# Side-chain substitutions in a minibinder against a Providencia tail fiber assembly protein

The target was a tail fiber assembly protein from Providencia.

Target sequence: MTYFYSASFNSFYPSELKEDYVEAGTFPDDSVLVDDDVFLEFSQSIEGKIRVAGKNGFPKWANQPAPSKKELIEQAENEKQQRLIEAESHITILERKVKLGMATESDLNRLTEWEMYSVRVADTDTSFAPDVNWSEKPSDHQVQVT

Its site combined strand residues, including Y3, F12, P14 and R51, with helical surfaces bearing L17, D20 and Y21 in one stretch and F39, L40 and S43 in another.

Starting minibinder, 63 residues: PSRILRALDYAREPIGPPPPRLNGLIEELEAAPDPERYLAGVADLRLRSAHYIYIRDYLERNP

Predicted complex (target, then binder):
């Protein structure tokens, strides 16, 4: 299978469908037919790279741009919400055990730890992302008592 | 996820949108309970969608 590449759309178009694209009026004006090895190389995903249009109308690799400050803050806010949801799931179950008279001494300690963690995560300042000081999660690690 | 839906995800960025006449096939594939059975049953004209053609090409190269 051969493909066209459009620099203006930074996308590949199967040559088999050219007539369908032309009939629809959606075949890019700057389309160029590319060798199969060009298509295979530049249609893949490479860590830390993005495909960009070269000035000759062919694809090339560029370094992935660094996230903006806004994007870093959004990523940190998303992680904050994920941590809060996880803490709430633990608290809900542990509170249910207490209400039903099924809680052990360990369950009561874990409930306090998750409640403290939840408050600390809620108070975490994400405005200095990516430099965010996340509180350590309660006892997800097995503690050996020798 | 199924190999078909993973191949579709890989195709979305590098492959241009399908011609308008065939653009509905992507939505039908995503909504199908069994994407492999759906794809096998699609008529030849529907297999001319850019993303369907790429998915077949990808699966043939990565068995």
């Amino acid at each position: 299978m051969t493909y066209f590449y459009s620099a203006s759309f930074n996308s590949f178009y199967p040559s088999e469908l050219k007539e369908d694209y032309v009939e629809a009026g959606t075949f890019p004006d700057d389309s160029v037919l590319v060798d199969d090895d060009v298509f295979l190389e530049f249609s893949q995903s490479i860590e830390g790279k993005i495909r960009v249009a070269g000035k000759n109308g062919f694809p090339k690799w560029a370094n992935q741009p660094a996230p903006s400050k806004k994007e870093l803050i959004e990523q940190a806010e998303n992680e904050k919400q994920q941590r809060l949801i996880e803490a709430e799931s633990h608290i809900t179950i542990l509170e249910r055990k207490v209400k039903l008279g099924m809680a052990t001494e360990s369950d009561l300690n874990r409930l306090t730890e998750w409640e403290m963690y939840s408050v600390r995560v809620a108070d975490t300042d994400t405005s200095f992302a990516p430099d965010v000081n996340w509180s350590e999660k309660p006892s997800d690690h097995q503690v050996q008592v020798t | 996820p199924s190999r078909i839906l993973r191949a579709l995800d890989y195709a979305r960025e590098p492959i241009g949108p399908p011609p308008p006449r065939l653009n509905g096939l992507i939505e039908e594939l995503e909504a199908a309970p069994d994407p492999e059975r759906y794809l096998a049953g699609v008529a030849d004209l529907r297999l001319r969608s850019a993303h369907y053609i790429y998915i077949r090409d990808y699966l043939e190269r990565n068995p």

All structures and binding outcomes described here came from a model, and none was measured.

Initially, binder residues 13 to 20 ran from helix 1 through a proline-rich loop, making backbone hydrogen bonds to target F12 and Y21. Binder helix 4 added packing through A50, I53, Y54 and R61. Each variant was made from and compared with the reference, meaning the best design so far, beginning with this one.

## R48Y

R48Y was predicted to be neutral and was not kept. The arginine, in binder helix 4, had only grazed target L17, so there was probably little to lose. The model could not place the variant reliably, leaving the tyrosine's contacts unknown.

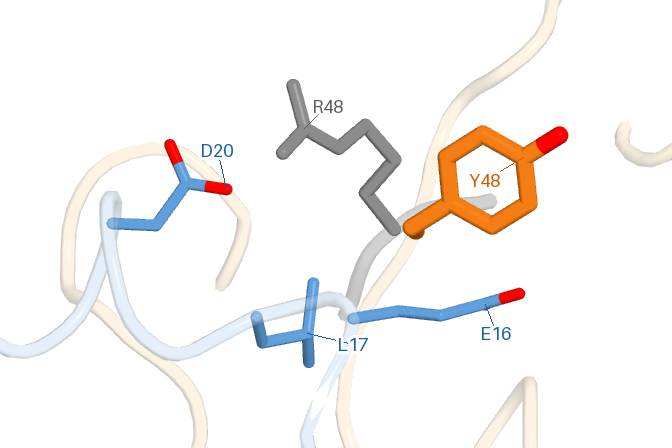
R48Y near target E16, L17 and D20, with the old side chain in gray, the new one in orange and target residues in blue. Each close-up shows one of several predicted models, with close polar atoms joined by dashes; the text goes by what most predictions agree on, which may be fewer bonds.

## E13D + G16S

The E13D + G16S variant was less likely to bind, by the model, and was set aside. Binder E13 in helix 1 had formed a salt bridge with target R51, while loop residue G16 hydrogen-bonded with target F12, backbone to backbone. Aspartate has a shorter reach than glutamate, and serine allows fewer backbone conformations than glycine. Either could have mattered, but no dependable binding geometry emerged.

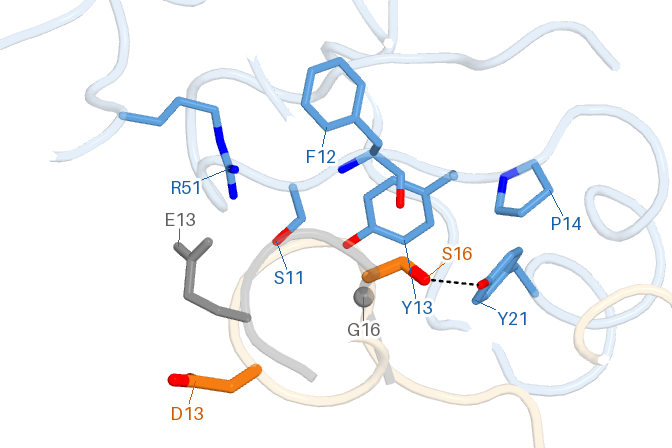
E13D + G16S with nearby target residues, including F12, Y21 and R51.

## P19A

P19A gave a predicted loss and was dropped. This binder loop proline had rested against target D20 and Y21. The variant's placement was uncertain, but alanine plausibly offered less surface to the aromatic ring and left the loop more flexible.

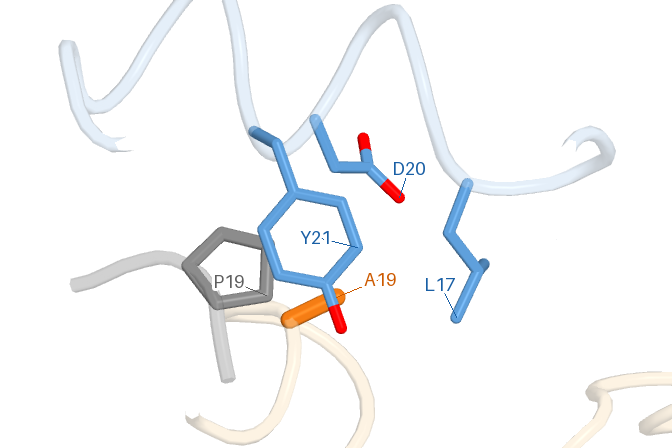
P19A beside target L17, D20 and Y21.

## P19E + Y54H

Together, P19E + Y54H were predicted to be deleterious, so the reference stood. Glutamate replaced the same proline with a negative charge near target D20, and histidine made the helix 4 residue facing target F39 smaller and more polar. The loss was consistent with a preference for proline at 19, although the two effects could not be separated and the modelled complex was unreliable.

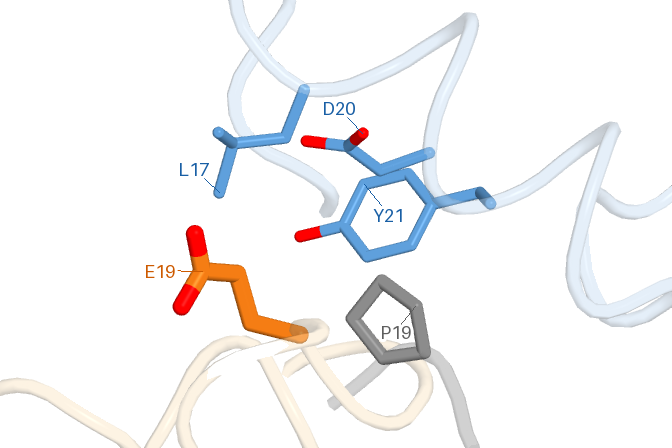
P19E beside target L17, D20 and Y21.

## I15R + D57E

The I15R + D57E variant was predicted to bind worse and was discarded. Binder I15, in helix 1, had nestled against target Y3 and F39, whereas D57 in helix 4 only brushed target M1 and Y3. A charge in that aromatic patch seemed the likelier cause, but there was no trustworthy structure to support this inference.

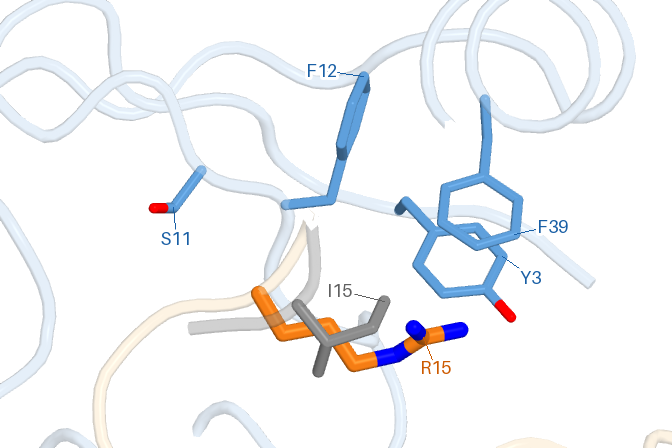
I15R among target Y3, S11, F12 and F39.

## Y54F

Y54F left predicted binding about the same and was not adopted. The binder's ring still met target F39, suggesting that the contact did not need the hydroxyl. Binder I53 gained packing with target P14, and binder R56 a salt bridge with target E16, without evident benefit.

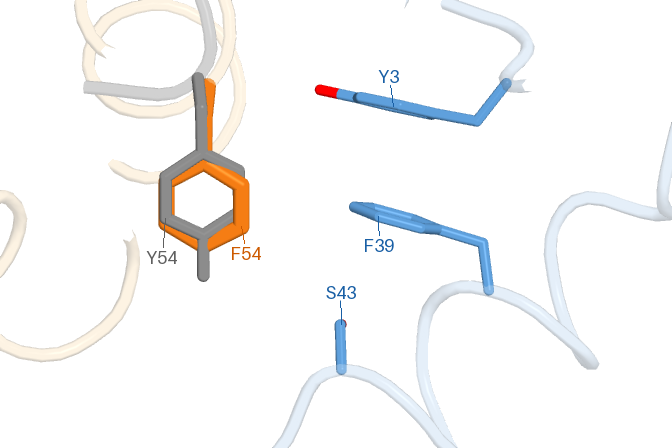
Y54F near target Y3, F39 and S43.

## I15F

The model rated I15F as neutral, and isoleucine stayed. Phenylalanine preserved the hydrophobic character of the binder position facing target Y3 and F39. That may explain the tolerance, though where the ring would sit remained unclear.

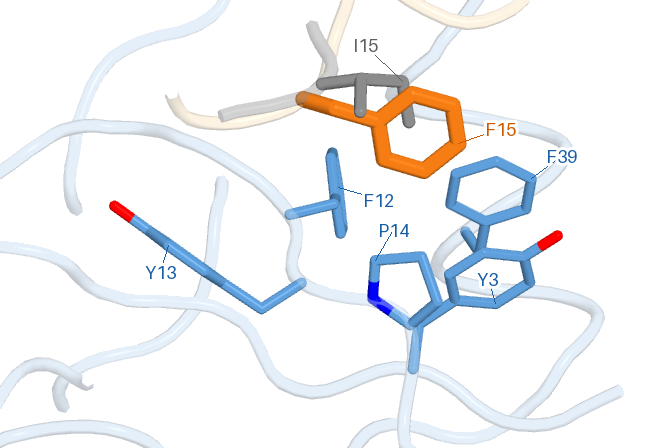
I15F with target residues including Y3, F12 and F39.

## I15V

With I15V, the binder was predicted to bind more weakly, and the reference was unchanged. Valine is one carbon smaller than isoleucine and, in this background, may have reached target Y3 and F39 less well. The model settled on no clear arrangement to confirm this.

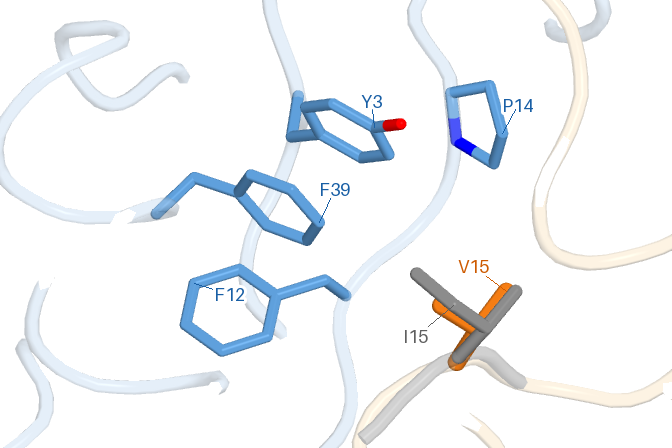
I15V among target Y3, F12, P14 and F39.

## Y54W + D57P

Y54W + D57P produced a predicted gain and became the reference. The binder shifted on the target. In helix 4, Y54 had contacted target F39, but W54 lay against target P14 and L17. Binder P57 made no consistent contact in place of the aspartate's marginal ones.

Elsewhere, binder P14 gained packing with target F12, binder I53 met target P14, and binder R46 formed a salt bridge with target D20, while binder R61 left target L40. The larger indole may have suited the nonpolar surface, and proline may have reshaped the helix, but neither substitution was tested alone.

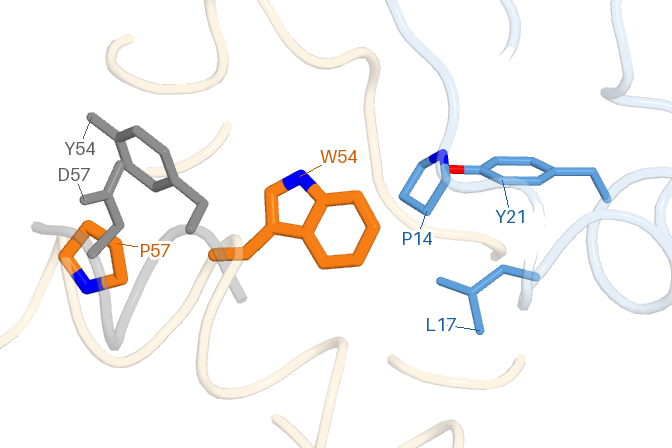
Y54W + D57P near target P14, L17 and Y21, with the old binder superimposed on the new pose.

## I15G + P18K

A large predicted loss followed I15G + P18K, and neither was retained. Glycine removed the binder side chain that had engaged target Y3 and F39, and lysine replaced a loop proline that just reached target Y21. Lost packing and a looser backbone could both have contributed, and the model found no convincing complex.

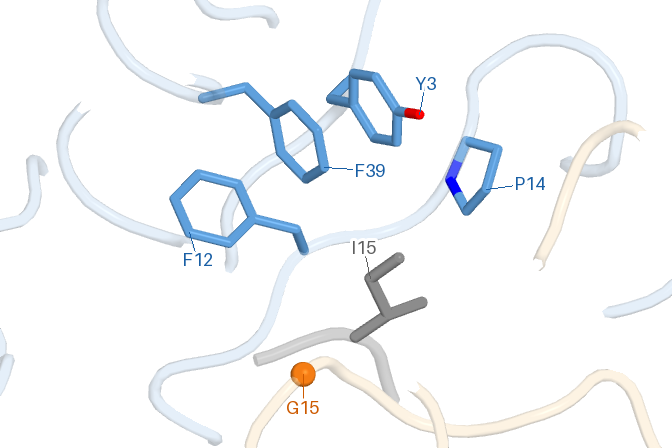
I15G among target Y3, F12, P14 and F39.

## I53E

I53E was predicted to be deleterious and was rejected. The isoleucine in binder helix 4 had covered target M1 and P14. Although the variant could not be placed with confidence, the cost of burying a carboxylate against these nonpolar residues offered a likely explanation.

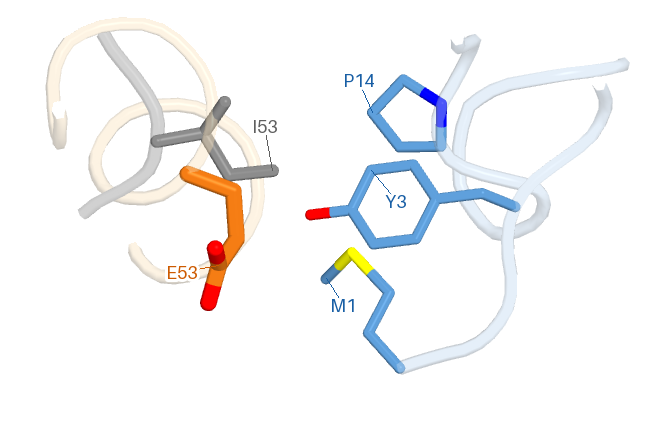
I53E near target M1, Y3 and P14, with the variant superimposed on the earlier design's pose.

## H51G

The H51G variant was more likely to bind, by the model, and took over as the reference. Neither residue at this helix 4 position made a persistent target contact. However, binder I53 traded target P14 for E16 and L17, and binder R46 gained a salt bridge with target E23. Since glycine usually destabilizes helices, the benefit was presumably indirect, perhaps through an adjustment of helix 4.

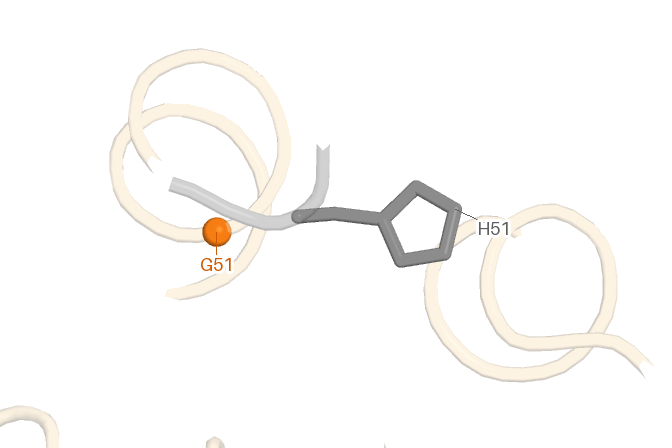
H51G, with no target residue close enough to be drawn.

## P63R

P63R was predicted to weaken binding and was not carried forward. The binder's C-terminal residue had no stable target contact in either form. Binder I53 exchanged target E16 and L17 for M1, and binder A50 reached target L17. Binder R46 lost its salt bridge with target E23 but hydrogen-bonded to the backbone of target E16. These mixed changes did not clearly explain the loss.

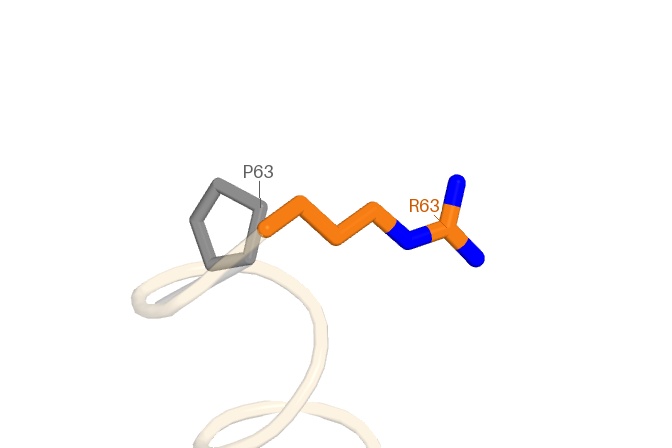
P63R, with the old binder superimposed on the new pose and no target residue near enough to show.

## P14A + P17L

The P14A + P17L variant was predicted to bind far worse and was discarded. Binder P14 in helix 1 had made a backbone hydrogen bond with target F12 and touched target S43. Loop residue P17 had lain against target Y13, with its backbone hydrogen-bonded to target Y21. Replacing both may have disorganized this segment, but no reliable structure resulted, and the loss could not be assigned to either alone.

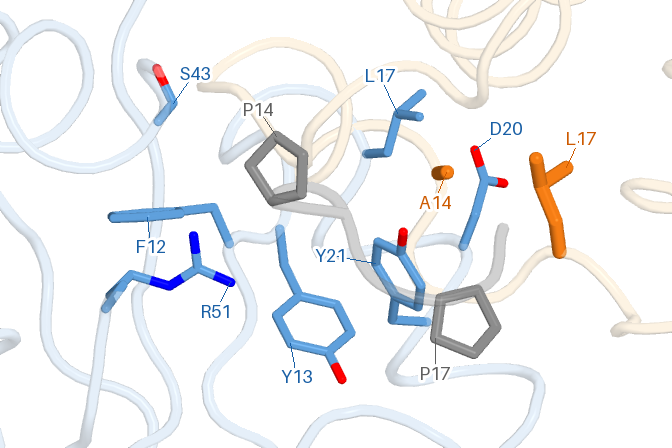
P14A + P17L near target F12, Y13, Y21 and S43, with the variant superimposed on the earlier design's pose.

## R12H + R56F

R12H + R56F brought a predicted loss, leaving the reference in place. Binder R12 in helix 1 had only skimmed target S45, but R56 in helix 4 had contacted target M1 and formed a salt bridge with target E16. Neither replacement held a steady contact. Binder I53 regained target P14, while binder R46 lost target E23. Poorer charge pairing with the target's acidic residues was a plausible cause.

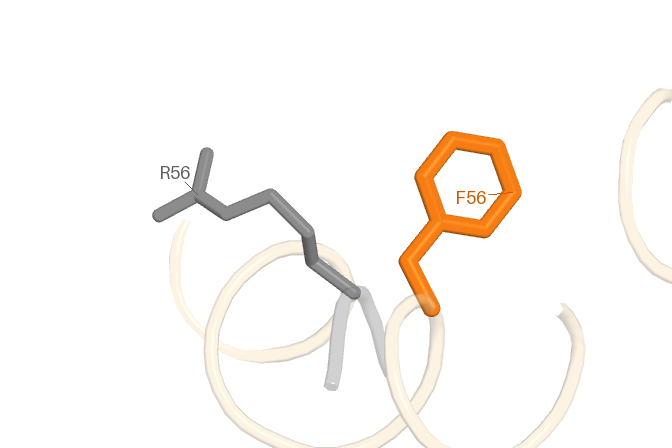
R56F, with the old binder superimposed on the new pose and no target residue within drawing range.

## P14Q

With P14Q, the binder was predicted to bind far more tightly, and this variant became the reference. The proline had paired with the backbone of target F12 and touched target S43. Glutamine lay along both target S43 and S45 and made a backbone hydrogen bond to target R51.

Backbone pairing with target F12 passed from binder residues 14 and 16 to I15, which also packed against it. Binder Y10 gained a hydrogen bond to the backbone of target S43, although binder W54 lost target P14 and binder R46 lost target E23. Replacing proline frees the backbone and restores its amide hydrogen, which may have let the segment align better with the target strand.

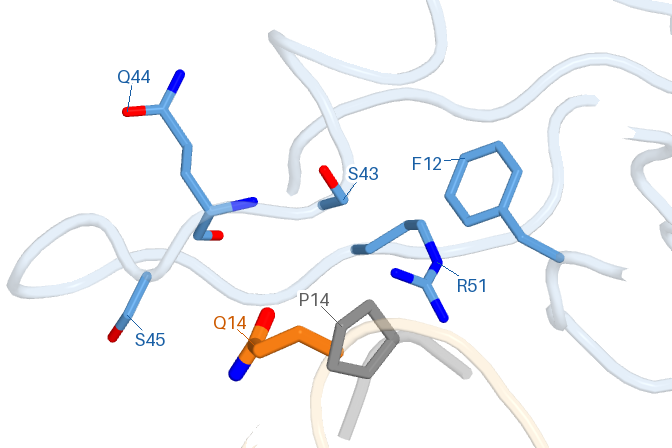
P14Q among target F12, S43, Q44, S45 and R51.

## I15L + I53L

I15L + I53L was predicted to be neutral and was not kept. Binder L15 retained the backbone bond with target F12 and packing with target F39, but no longer packed against F12. Binder L53 held target E16 and L17 while losing target M1 and P14, and binder R46 recovered its salt bridge with target E23. Similar aliphatic side chains apparently sufficed.

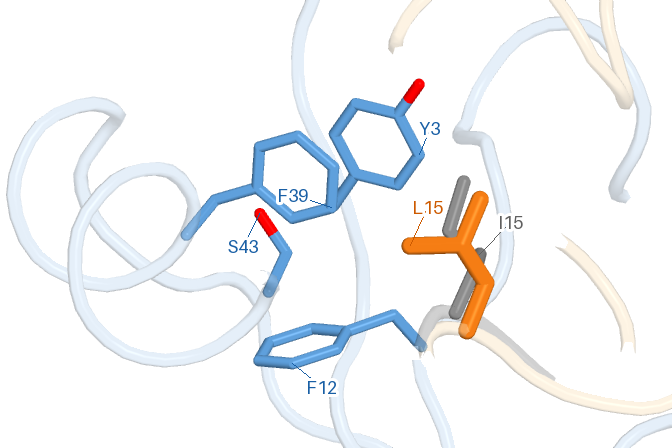
I15L among target Y3, F12, F39 and S43.

## I15V in the Q14 background

On this reference, I15V made little difference to predicted binding, and I15 was retained. Valine preserved both the backbone bond with target F12 and the packing against target F12 and F39, although binder Q14 lost contact with target S43. The same substitution had been a predicted loss in the starting design. Perhaps anchoring residue 15 through its backbone made side-chain size less critical.

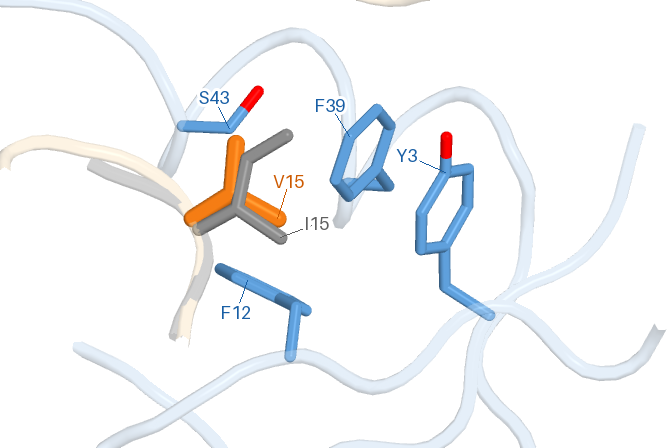
I15V among target Y3, F12, F39 and S43.

## The resulting design

The best design carried P14Q + H51G + Y54W + D57P. It was predicted to bind far better than the start, with a confidently modelled interface.

Final sequence: PSRILRALDYAREQIGPPPPRLNGLIEELEAAPDPERYLAGVADLRLRSAGYIWIRPYLERNP

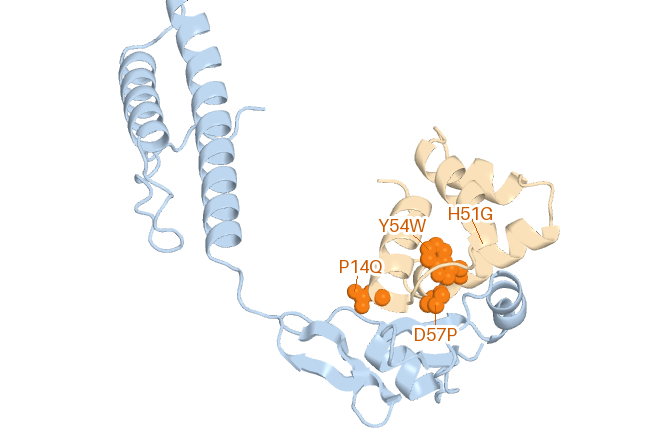
The final complex, with the target in pale blue, the binder in pale orange and side chains that differ from the start as orange spheres.

## What the predictions favored

Along the target strand, the predictions favored glutamine over proline at binder position 14 and a hydrophobic residue at 15, facing target F12 and F39. Isoleucine served throughout, whereas tolerance of valine depended on the background. Binder prolines 17, 19 and 20 covered the target surface around Y13, Y21 and A24.

In binder helix 4, they favored an aliphatic residue at 53 against target M1, P14 and L17, glycine at 51, and W54 with P57 as a pair, the proline ultimately contacting target F39. Polar contacts completed the modelled interface: binder R21 and R56 formed salt bridges with target D20 and E16, respectively, and binder Y10 and R61 hydrogen-bonded to target S43.

Among single substitutions, the predictions disfavored alanine at binder position 19, a negative charge at 53 and, for unclear reasons, arginine at 63. Paired substitutions argued less directly against arginine or glycine at 15 and against replacing binder P17 or R56.